# Mutating a nanobody against a CheW-like domain

The target is a bacterial CheW-like domain-containing protein, possibly represented here by a single domain.

Target sequence: MTRFGLFGCCQIDYAVPLLQLCKVVHGKNGFLLPGIEKTVVEVLVDDGRLVPLLFLPGLSHGDPGVARTAEYKIIVESEAGLIAFSADRTFGVVAENKGEILDSGENGIVGVAGNFKYKGKVFSILDVDFLAIKLTRGG

The binder is a 117-residue nanobody, numbered sequentially along its chain rather than by an antibody scheme.

Starting sequence: QVQLVESGGGLVQPGGSLRLSCAASRSVSDLYYVGWYRQAPGKERESVASHRKYGSPFYADSVKGRFTISRDNAKNTVYLQMNSLKPEDTAVYYCTTTEDESDPPSWGQGTQVTVSS

Backbone model:
Amino acid sequence: MTRFGLFGCCQIDYAVPLLQLCKVVHGKNGFLLPGIEKTVVEVLVDDGRLVPLLFLPGLSHGDPGVARTAEYKIIVESEAGLIAFSADRTFGVVAENKGEILDSGENGIVGVAGNFKYKGKVFSILDVDFLAIKLTRGG
Amino acid sequence: QVQLVESGGGLVQPGGSLRLSCAASRSVSDLYYVGWYRQAPGKERESVASHRKYGSPFYADSVKGRFTISRDNAKNTVYLQMNSLKPEDTAVYYCTTTEDESDPPSWGQGTQVTVSS
Repeated sequence: MTRFGLFGCCQIDYAVPLLQLCKVVHGKNGFLLPGIEKTVVEVLVDDGRLVPLLFLPGLSHGDPGVARTAEYKIIVESEAGLIAFSADRTFGVVAENKGEILDSGENGIVGVAGNFKYKGKVFSILDVDFLAIKLTRGG
Repeated sequence: QVQLVESGGGLVQPGGSLRLSCAASRSVSDLYYVGWYRQAPGKERESVASHRKYGSPFYADSVKGRFTISRDNAKNTVYLQMNSLKPEDTAVYYCTTTEDESDPPSWGQGTQVTVSS
């Protein structure tokens, strides 16, 4: 049974599989590095490790708040290492059978593996490994 | 506990192809994680390909573009299509799966792949 960690940023709600969720940190700020990939907002330092903070899918429509005002950072484990996402809301952990999985269909968003409908909200399920692989490949 | 049975291994020439099958005792559409690992003599077991229920397939750099993981829900089977095989692909290949985040992984018994002239 898959469980999701649920969070939101900038009016969009997201789900990450709980097995990949390492921690939620509060108030952590990162660093801008010259030459960093444009898919990376900043780099966090967590327990002596560098953790790239990535742009969330669907926020390319001109909301700059992802990098500057996030109260929380969601650190997740991928096949290619640790990555992070910004969050301004959290909704706890919910089992997949408590809601409905919706296919992305023809209008799938790059980096989204599907949608989870729960209590009237739709959460974009993050494709964590895909997002991390784009980082490691420089693209 | 999910039971896994691998098949499809064998002897093949360099440049050839094989398709490995992993029959599962449970619906493969419900499995959180499916993966293929391999182990050559004297080496550590390594991940080859994997696929999470909610995600894109992942491939080791050594097999990208040559190997493809897939699922067939009607047959409850996970496949590994291996093309352009090289001698360094010689190993015992294992199928593995996880049903739930807190469960230990289930493993098959393995199938031998030998790539030799």

The site includes the target's N-terminal residues Met1 to Phe4, helical residues Leu18 to Gln20, and the acidic Glu79, Glu96, Asp127 and Asp129. All structures and outcomes here are computed, and none has been tested experimentally. Each step mutates the best design so far, called the reference.

## Step 1: F58D

Binder Phe58, in CDR2, packs against target Glu79 and Ile133. F58D seems to diminish predicted affinity. No reliable pose emerges, but aspartate presumably gives up the ring's packing and sets a negative charge beside Glu79.

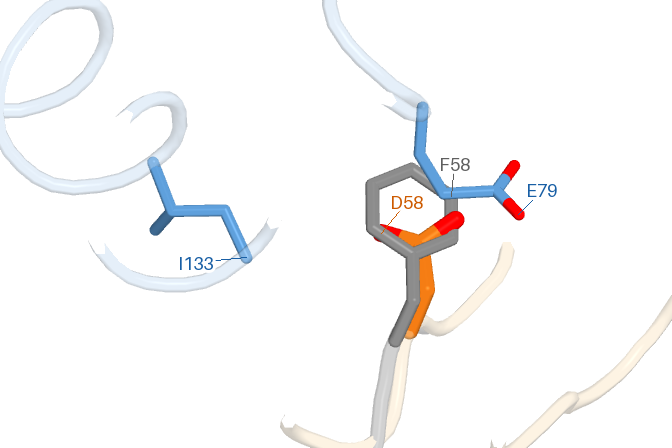
F58D beside target Glu79 and Ile133, with the old side chain gray, the new one orange and target residues blue. The close-ups each come from a single predicted structure, whose polar contacts are dashed; the text follows the consensus of the predictions, so the two can differ.

## Step 2: R52G

Binder Arg52, in CDR2, forms salt bridges with target Glu79 and Asp129 and lies against Gln20. R52G weakens modelled binding. The variant's placement is uncertain, but glycine has no side chain with which to bridge the two acids, a likely cause.

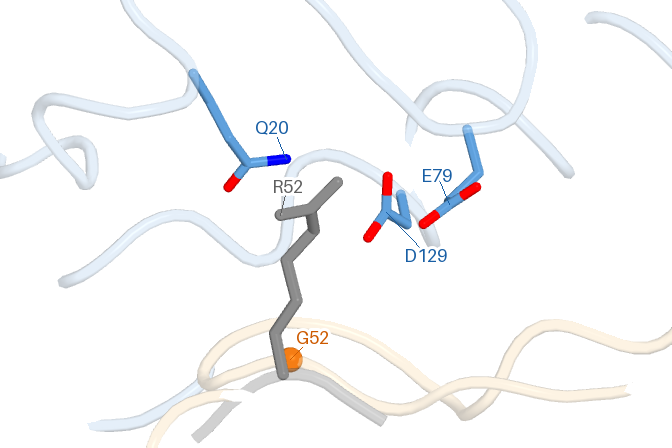
R52G, laid onto the earlier pose, with target Gln20, Glu79 and Asp129.

## Step 3: Y54I

Binder Tyr54, in CDR2, packs against target Thr2, Phe4, Ile101 and Ile125 and hydrogen-bonds to Glu96. Y54I probably impairs binding, according to the prediction. No dependable pose is found. Isoleucine is hydrophobic, but may be too short to span this patch and cannot supply the hydrogen bond.

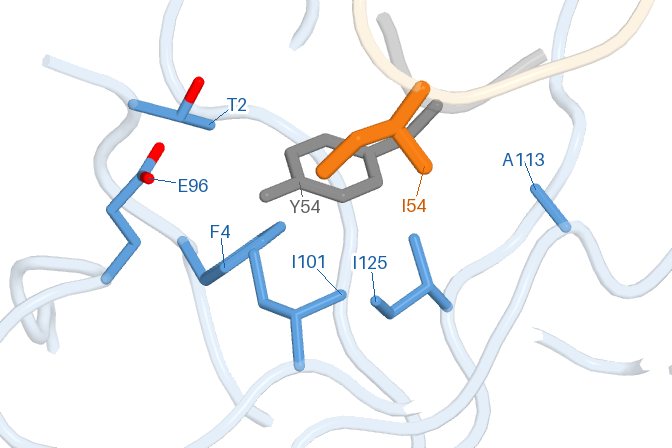
Y54I with target Thr2, Phe4, Glu96, Ile101, Ala113 and Ile125.

## Step 4: E99V

Binder Glu99, in CDR3, makes a backbone-to-backbone hydrogen bond with target Met1. As long as E99V is included, the binder is expected to outbind the reference, and this variant takes its place. Val99 only grazes Met1, but binder Tyr32 and Tyr33 gain hydrogen bonds to target Gln20 and Glu79, respectively. The benefit may therefore be indirect, through a shift in how the loops sit.

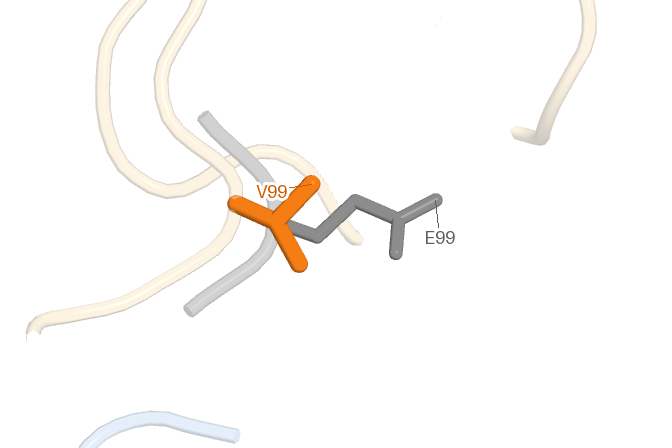
E99V, with no target residue close enough to be drawn.

## Step 5: Y32L and F58Y

Binder Tyr32, in CDR1, touches target Thr2, Pro17 and Leu19 and hydrogen-bonds to Gln20, while binder Phe58 rests on Glu79 and Ile133. Together, Y32L and F58Y seem to enhance predicted affinity greatly, and both are carried forward.

Leu32 packs against Thr2, and Tyr58 preserves the ring's contacts. Binder Asp100 trades its hydrogen bond to target Met1 for a salt bridge with Arg3, whose backbone gains a hydrogen bond from binder Glu101. This closer engagement of CDR3 may help, but neither mutation can be credited alone.

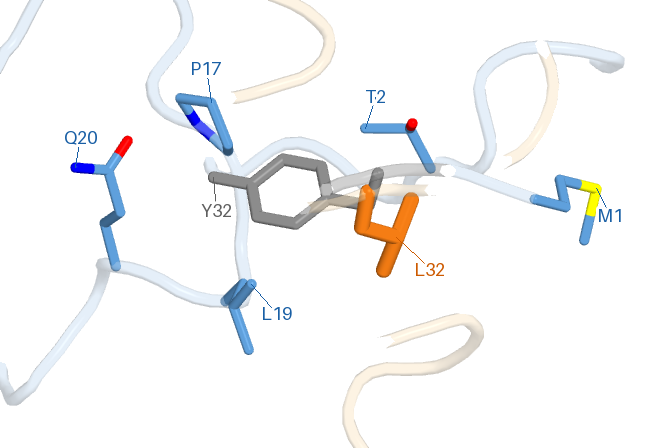
Y32L with target Met1, Thr2, Pro17, Leu19 and Gln20.

## Step 6: Y33R

Binder Tyr33, in CDR1, hydrogen-bonds to target Glu79. Y33R improves computed binding and joins the reference. Arg33 makes a salt bridge with Glu79, and binder framework residue Asp61 gains one with target Arg137. A charged partner at this position apparently suits the exposed glutamate better than a hydroxyl does.

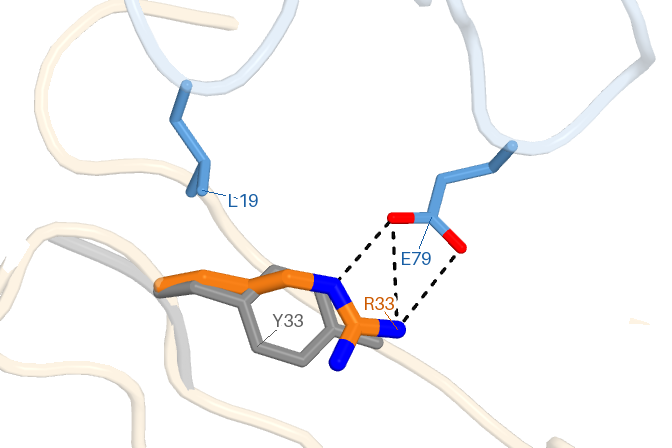
Y33R with target Leu19 and Glu79.

## Step 7: S50K

Binder Ser50, in CDR2, also hydrogen-bonds to target Glu79. In the model, S50K probably impairs binding severely. Lys50 packs against Glu79 and forms a salt bridge, but binder Thr98 loses its packing on target Leu19, as does binder Glu101 on Arg3. With binder Arg33 and Arg52 already at Glu79, another long cation may crowd the site.

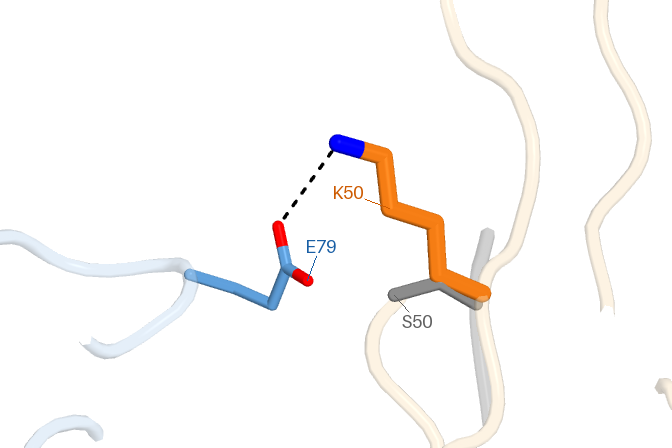
S50K beside target Glu79.

## Step 8: T98I

Binder Thr98, in CDR3, rests against target Leu19. With T98I included, the binder is predicted to track the reference closely, so threonine stays. Ile98 makes the same contact, suggesting that either branched side chain serves and extra hydrophobicity adds little.

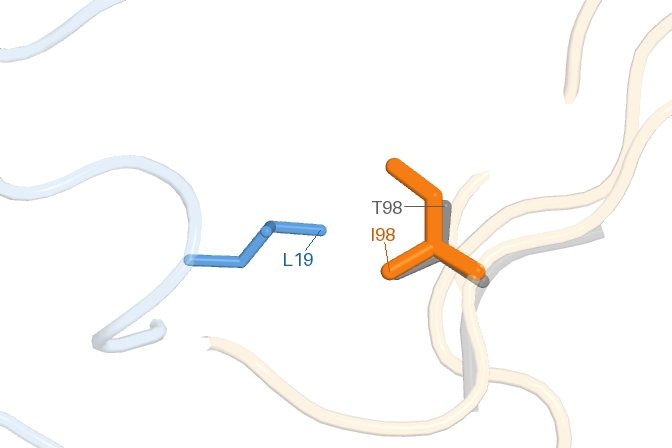
T98I beside target Leu19.

## Step 9: L32R

In the current reference, binder Leu32 touches target Thr2 and Leu19. L32R seems to diminish predicted affinity sharply. Arg32 keeps Thr2 and hydrogen-bonds to the Met1 backbone but leaves Leu19, while binder Glu101 loses its packing and backbone hydrogen bond with target Arg3. A positive charge may be unwelcome so near Arg3 and the target's amino terminus.

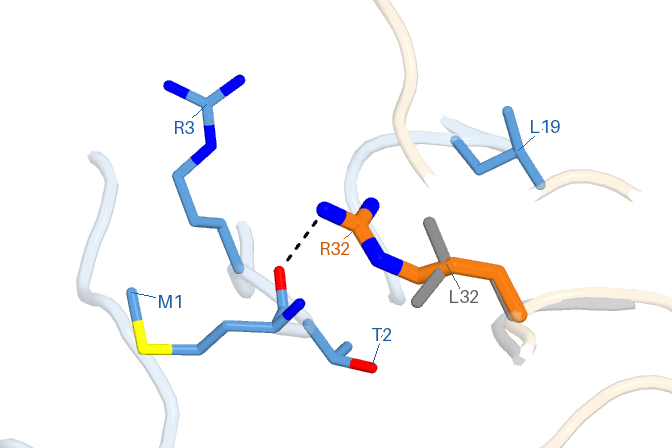
L32R with target Met1, Thr2, Arg3 and Leu19.

## Step 10: L32D

Binder Leu32, lying against target Thr2 and Leu19, now becomes aspartate. L32D improves modelled binding and enters the reference.

Asp32 packs against Thr2 and hydrogen-bonds to it. Binder Lys53 also gains a bond to Thr2, and binder Asp100 returns from target Arg3 to the Met1 backbone. Binder Glu101 loses the same Arg3 contacts as with L32R, so that loss cannot explain the difference. More plausibly, a short acid suits this polar, positively charged corner.

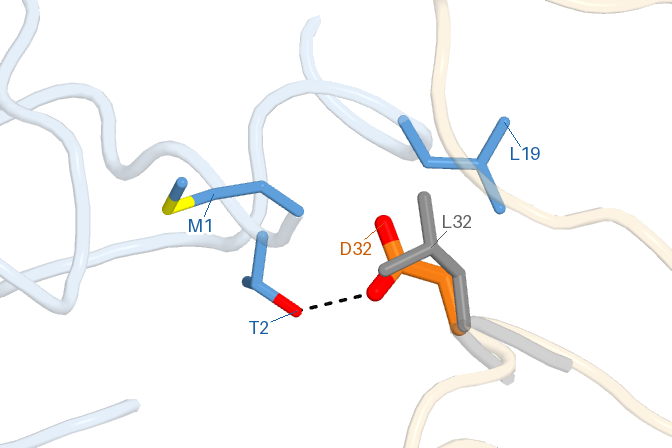
L32D with target Met1, Thr2 and Leu19.

## Step 11: K53T and E101T

Binder Lys53, in CDR2, hydrogen-bonds to target Thr2 and forms a salt bridge with Glu96. Binder Glu101, in CDR3, pairs with target Arg3 and packs against Leu18 and Leu19. The two mutations probably impair binding greatly, as modelled.

Thr53 merely brushes Thr2, and Thr101 scarcely reaches Leu19. Binder Asp32 shifts its packing from Thr2 to Leu19, and Asp100 loses its bond to Met1. Removing two salt bridges is the likely cost, though each mutation's share is unknown.

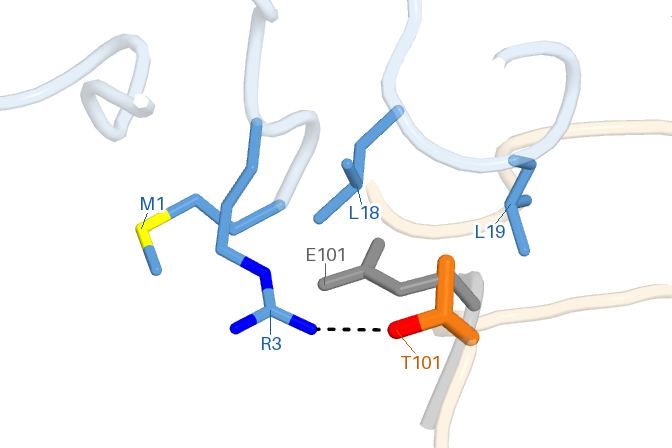
E101T with target Met1, Arg3, Leu18 and Leu19.

## Step 12: Y54M

Binder Tyr54 still covers target Thr2, Phe4, Ile101 and Ile125 and bonds to Glu96. As long as Y54M is included, the binder is expected to fall far short of the reference. No trustworthy pose results. Methionine offers length, but presumably cannot replace a flat ring and its hydroxyl.

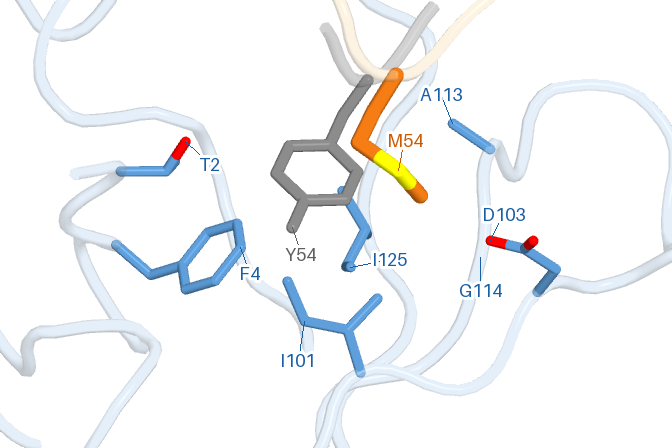
Y54M with target Thr2, Phe4, Ile101, Asp103, Ala113, Gly114 and Ile125.

## Step 13: D100Y

Binder Asp100, in CDR3, hydrogen-bonds to the backbone of target Met1. D100Y seems to diminish predicted affinity substantially. Tyr100 hardly contacts Met1, and binder Lys53 loses its bond to target Thr2. A bulky, neutral ring appears to be a poor substitute for a carboxylate at the chain terminus.

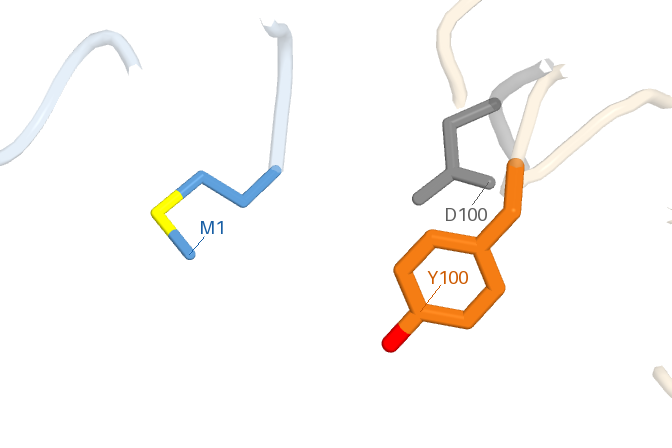
D100Y beside target Met1.

## Step 14: D100I

Binder Asp100, with its bond to target Met1, is replaced by isoleucine. D100I greatly weakens computed binding. Ile100 makes no lasting contact with the target. Binder Asp32 moves its packing from Thr2 to Leu19, Thr98 leaves Leu19, and Glu101 leaves Leu18. As with tyrosine, removing the acid may loosen the neighboring contacts.

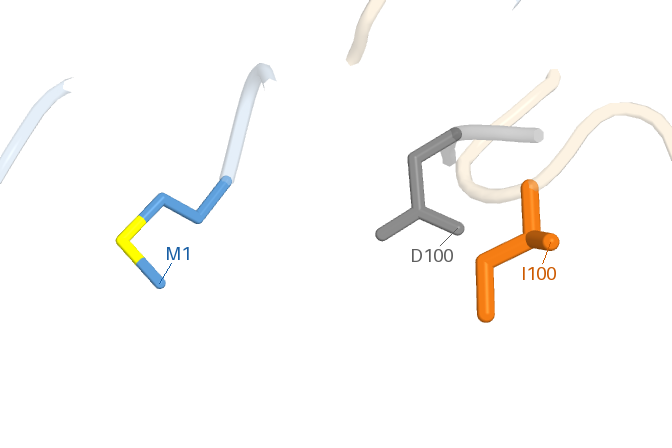
D100I beside target Met1.

## Step 15: Y54N

Asparagine replaces binder Tyr54, which spans the patch around target Phe4 and bonds to Glu96. The prediction is that Y54N probably impairs binding severely. The pose is unresolved. An amide can form hydrogen bonds, but this one is likely too short and polar to cover target Ile101 and Ile125.

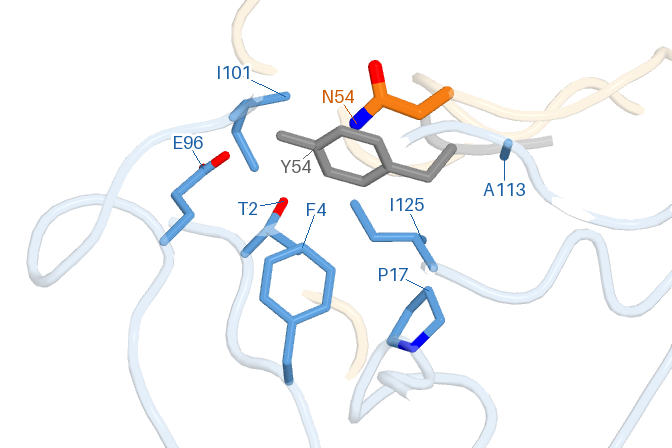
Y54N, laid onto the earlier pose, with target Thr2, Phe4, Pro17, Glu96, Ile101, Ala113 and Ile125.

## Step 16: D32I and S50N

Binder Asp32 packs against and hydrogen-bonds to target Thr2, and binder Ser50 bonds to Glu79. With D32I and S50N included, the binder is predicted to underperform the reference by a wide margin.

Ile32 touches Thr2 and Leu19, and Asn50 keeps the bond to Glu79 while adding packing. Binder Arg33 reaches target Leu19, Tyr58 reaches Ala80, and Asp100 switches from Met1 to Arg3. However, binder positions 32 and 53 both lose their hydrogen bonds to Thr2. Dismantling that network may outweigh the gains, but the two mutations' effects cannot be separated.

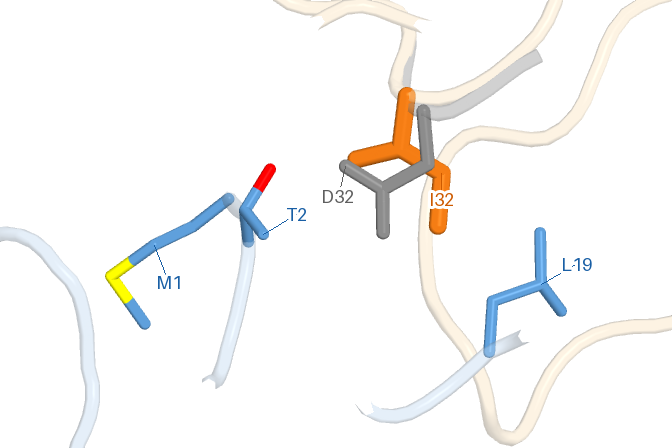
D32I with target Met1, Thr2 and Leu19.

## Step 17: Y54T

Threonine replaces binder Tyr54, the partner of target Thr2, Phe4, Glu96, Ile101 and Ile125. Y54T seems to diminish predicted affinity steeply. Again the binder cannot be placed reliably. Threonine retains a hydroxyl, but probably holds it too near the backbone and leaves the hydrophobic patch uncovered.

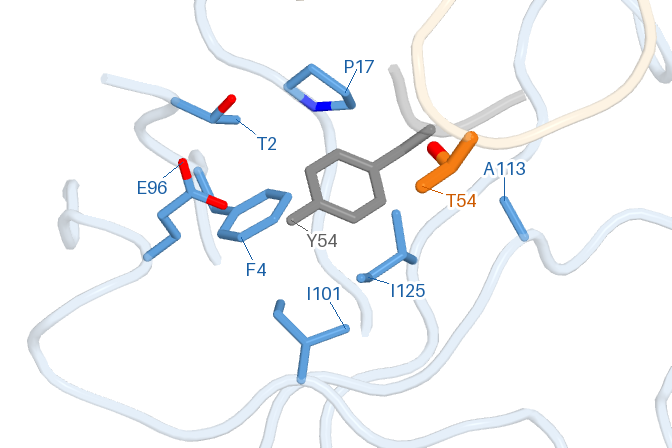
Y54T, laid onto the earlier pose, with target Thr2, Phe4, Pro17, Glu96, Ile101, Ala113 and Ile125.

## The resulting design

The best design is the reference from step 10, which differs from the start by Y32D, Y33R, F58Y and E99V. Its interface is modelled with confidence, and its predicted binding is far better than the starting design's.

Final sequence: QVQLVESGGGLVQPGGSLRLSCAASRSVSDLDRVGWYRQAPGKERESVASHRKYGSPYYADSVKGRFTISRDNAKNTVYLQMNSLKPEDTAVYYCTTTVDESDPPSWGQGTQVTVSS

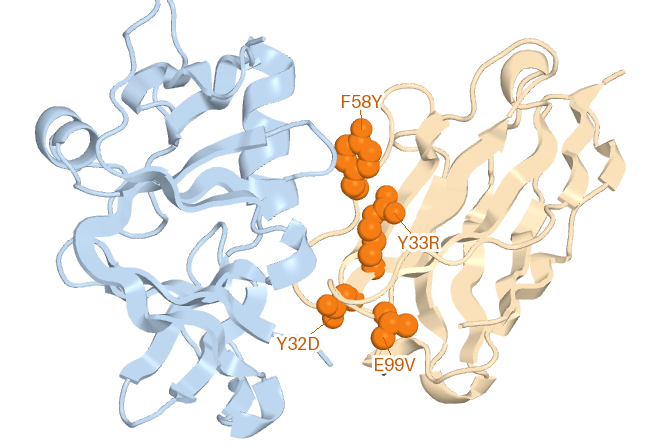
The whole final complex, with the target pale blue, the binder pale orange and side chains that differ from the start as orange spheres.

## What this target wants

The predictions favor an interface anchored by CDR2. Binder position 54 calls for tyrosine, covering the hydrophobic patch and bonding to target Glu96; isoleucine, methionine, asparagine and threonine all fare worse. Position 58 suits an aromatic ring against target Glu79 and Ile133, rather than an acid.

Around target Glu79, the predictions favor arginines at binder positions 33 and 52, with a small serine rather than lysine at 50. At the target's N-terminus, they favor aspartates at binder positions 32 and 100. Binder Lys53 and Glu101, tested only together, are best kept for their salt bridges to target Glu96 and Arg3. Valine is preferred to glutamate at 99, while 98 accepts threonine or isoleucine.

The changes to avoid, on these predictions, are losing the ring at 54, stripping the side chain from 52, placing a long cation at 32 or 50, and exchanging the acid at 100 for a hydrophobic residue.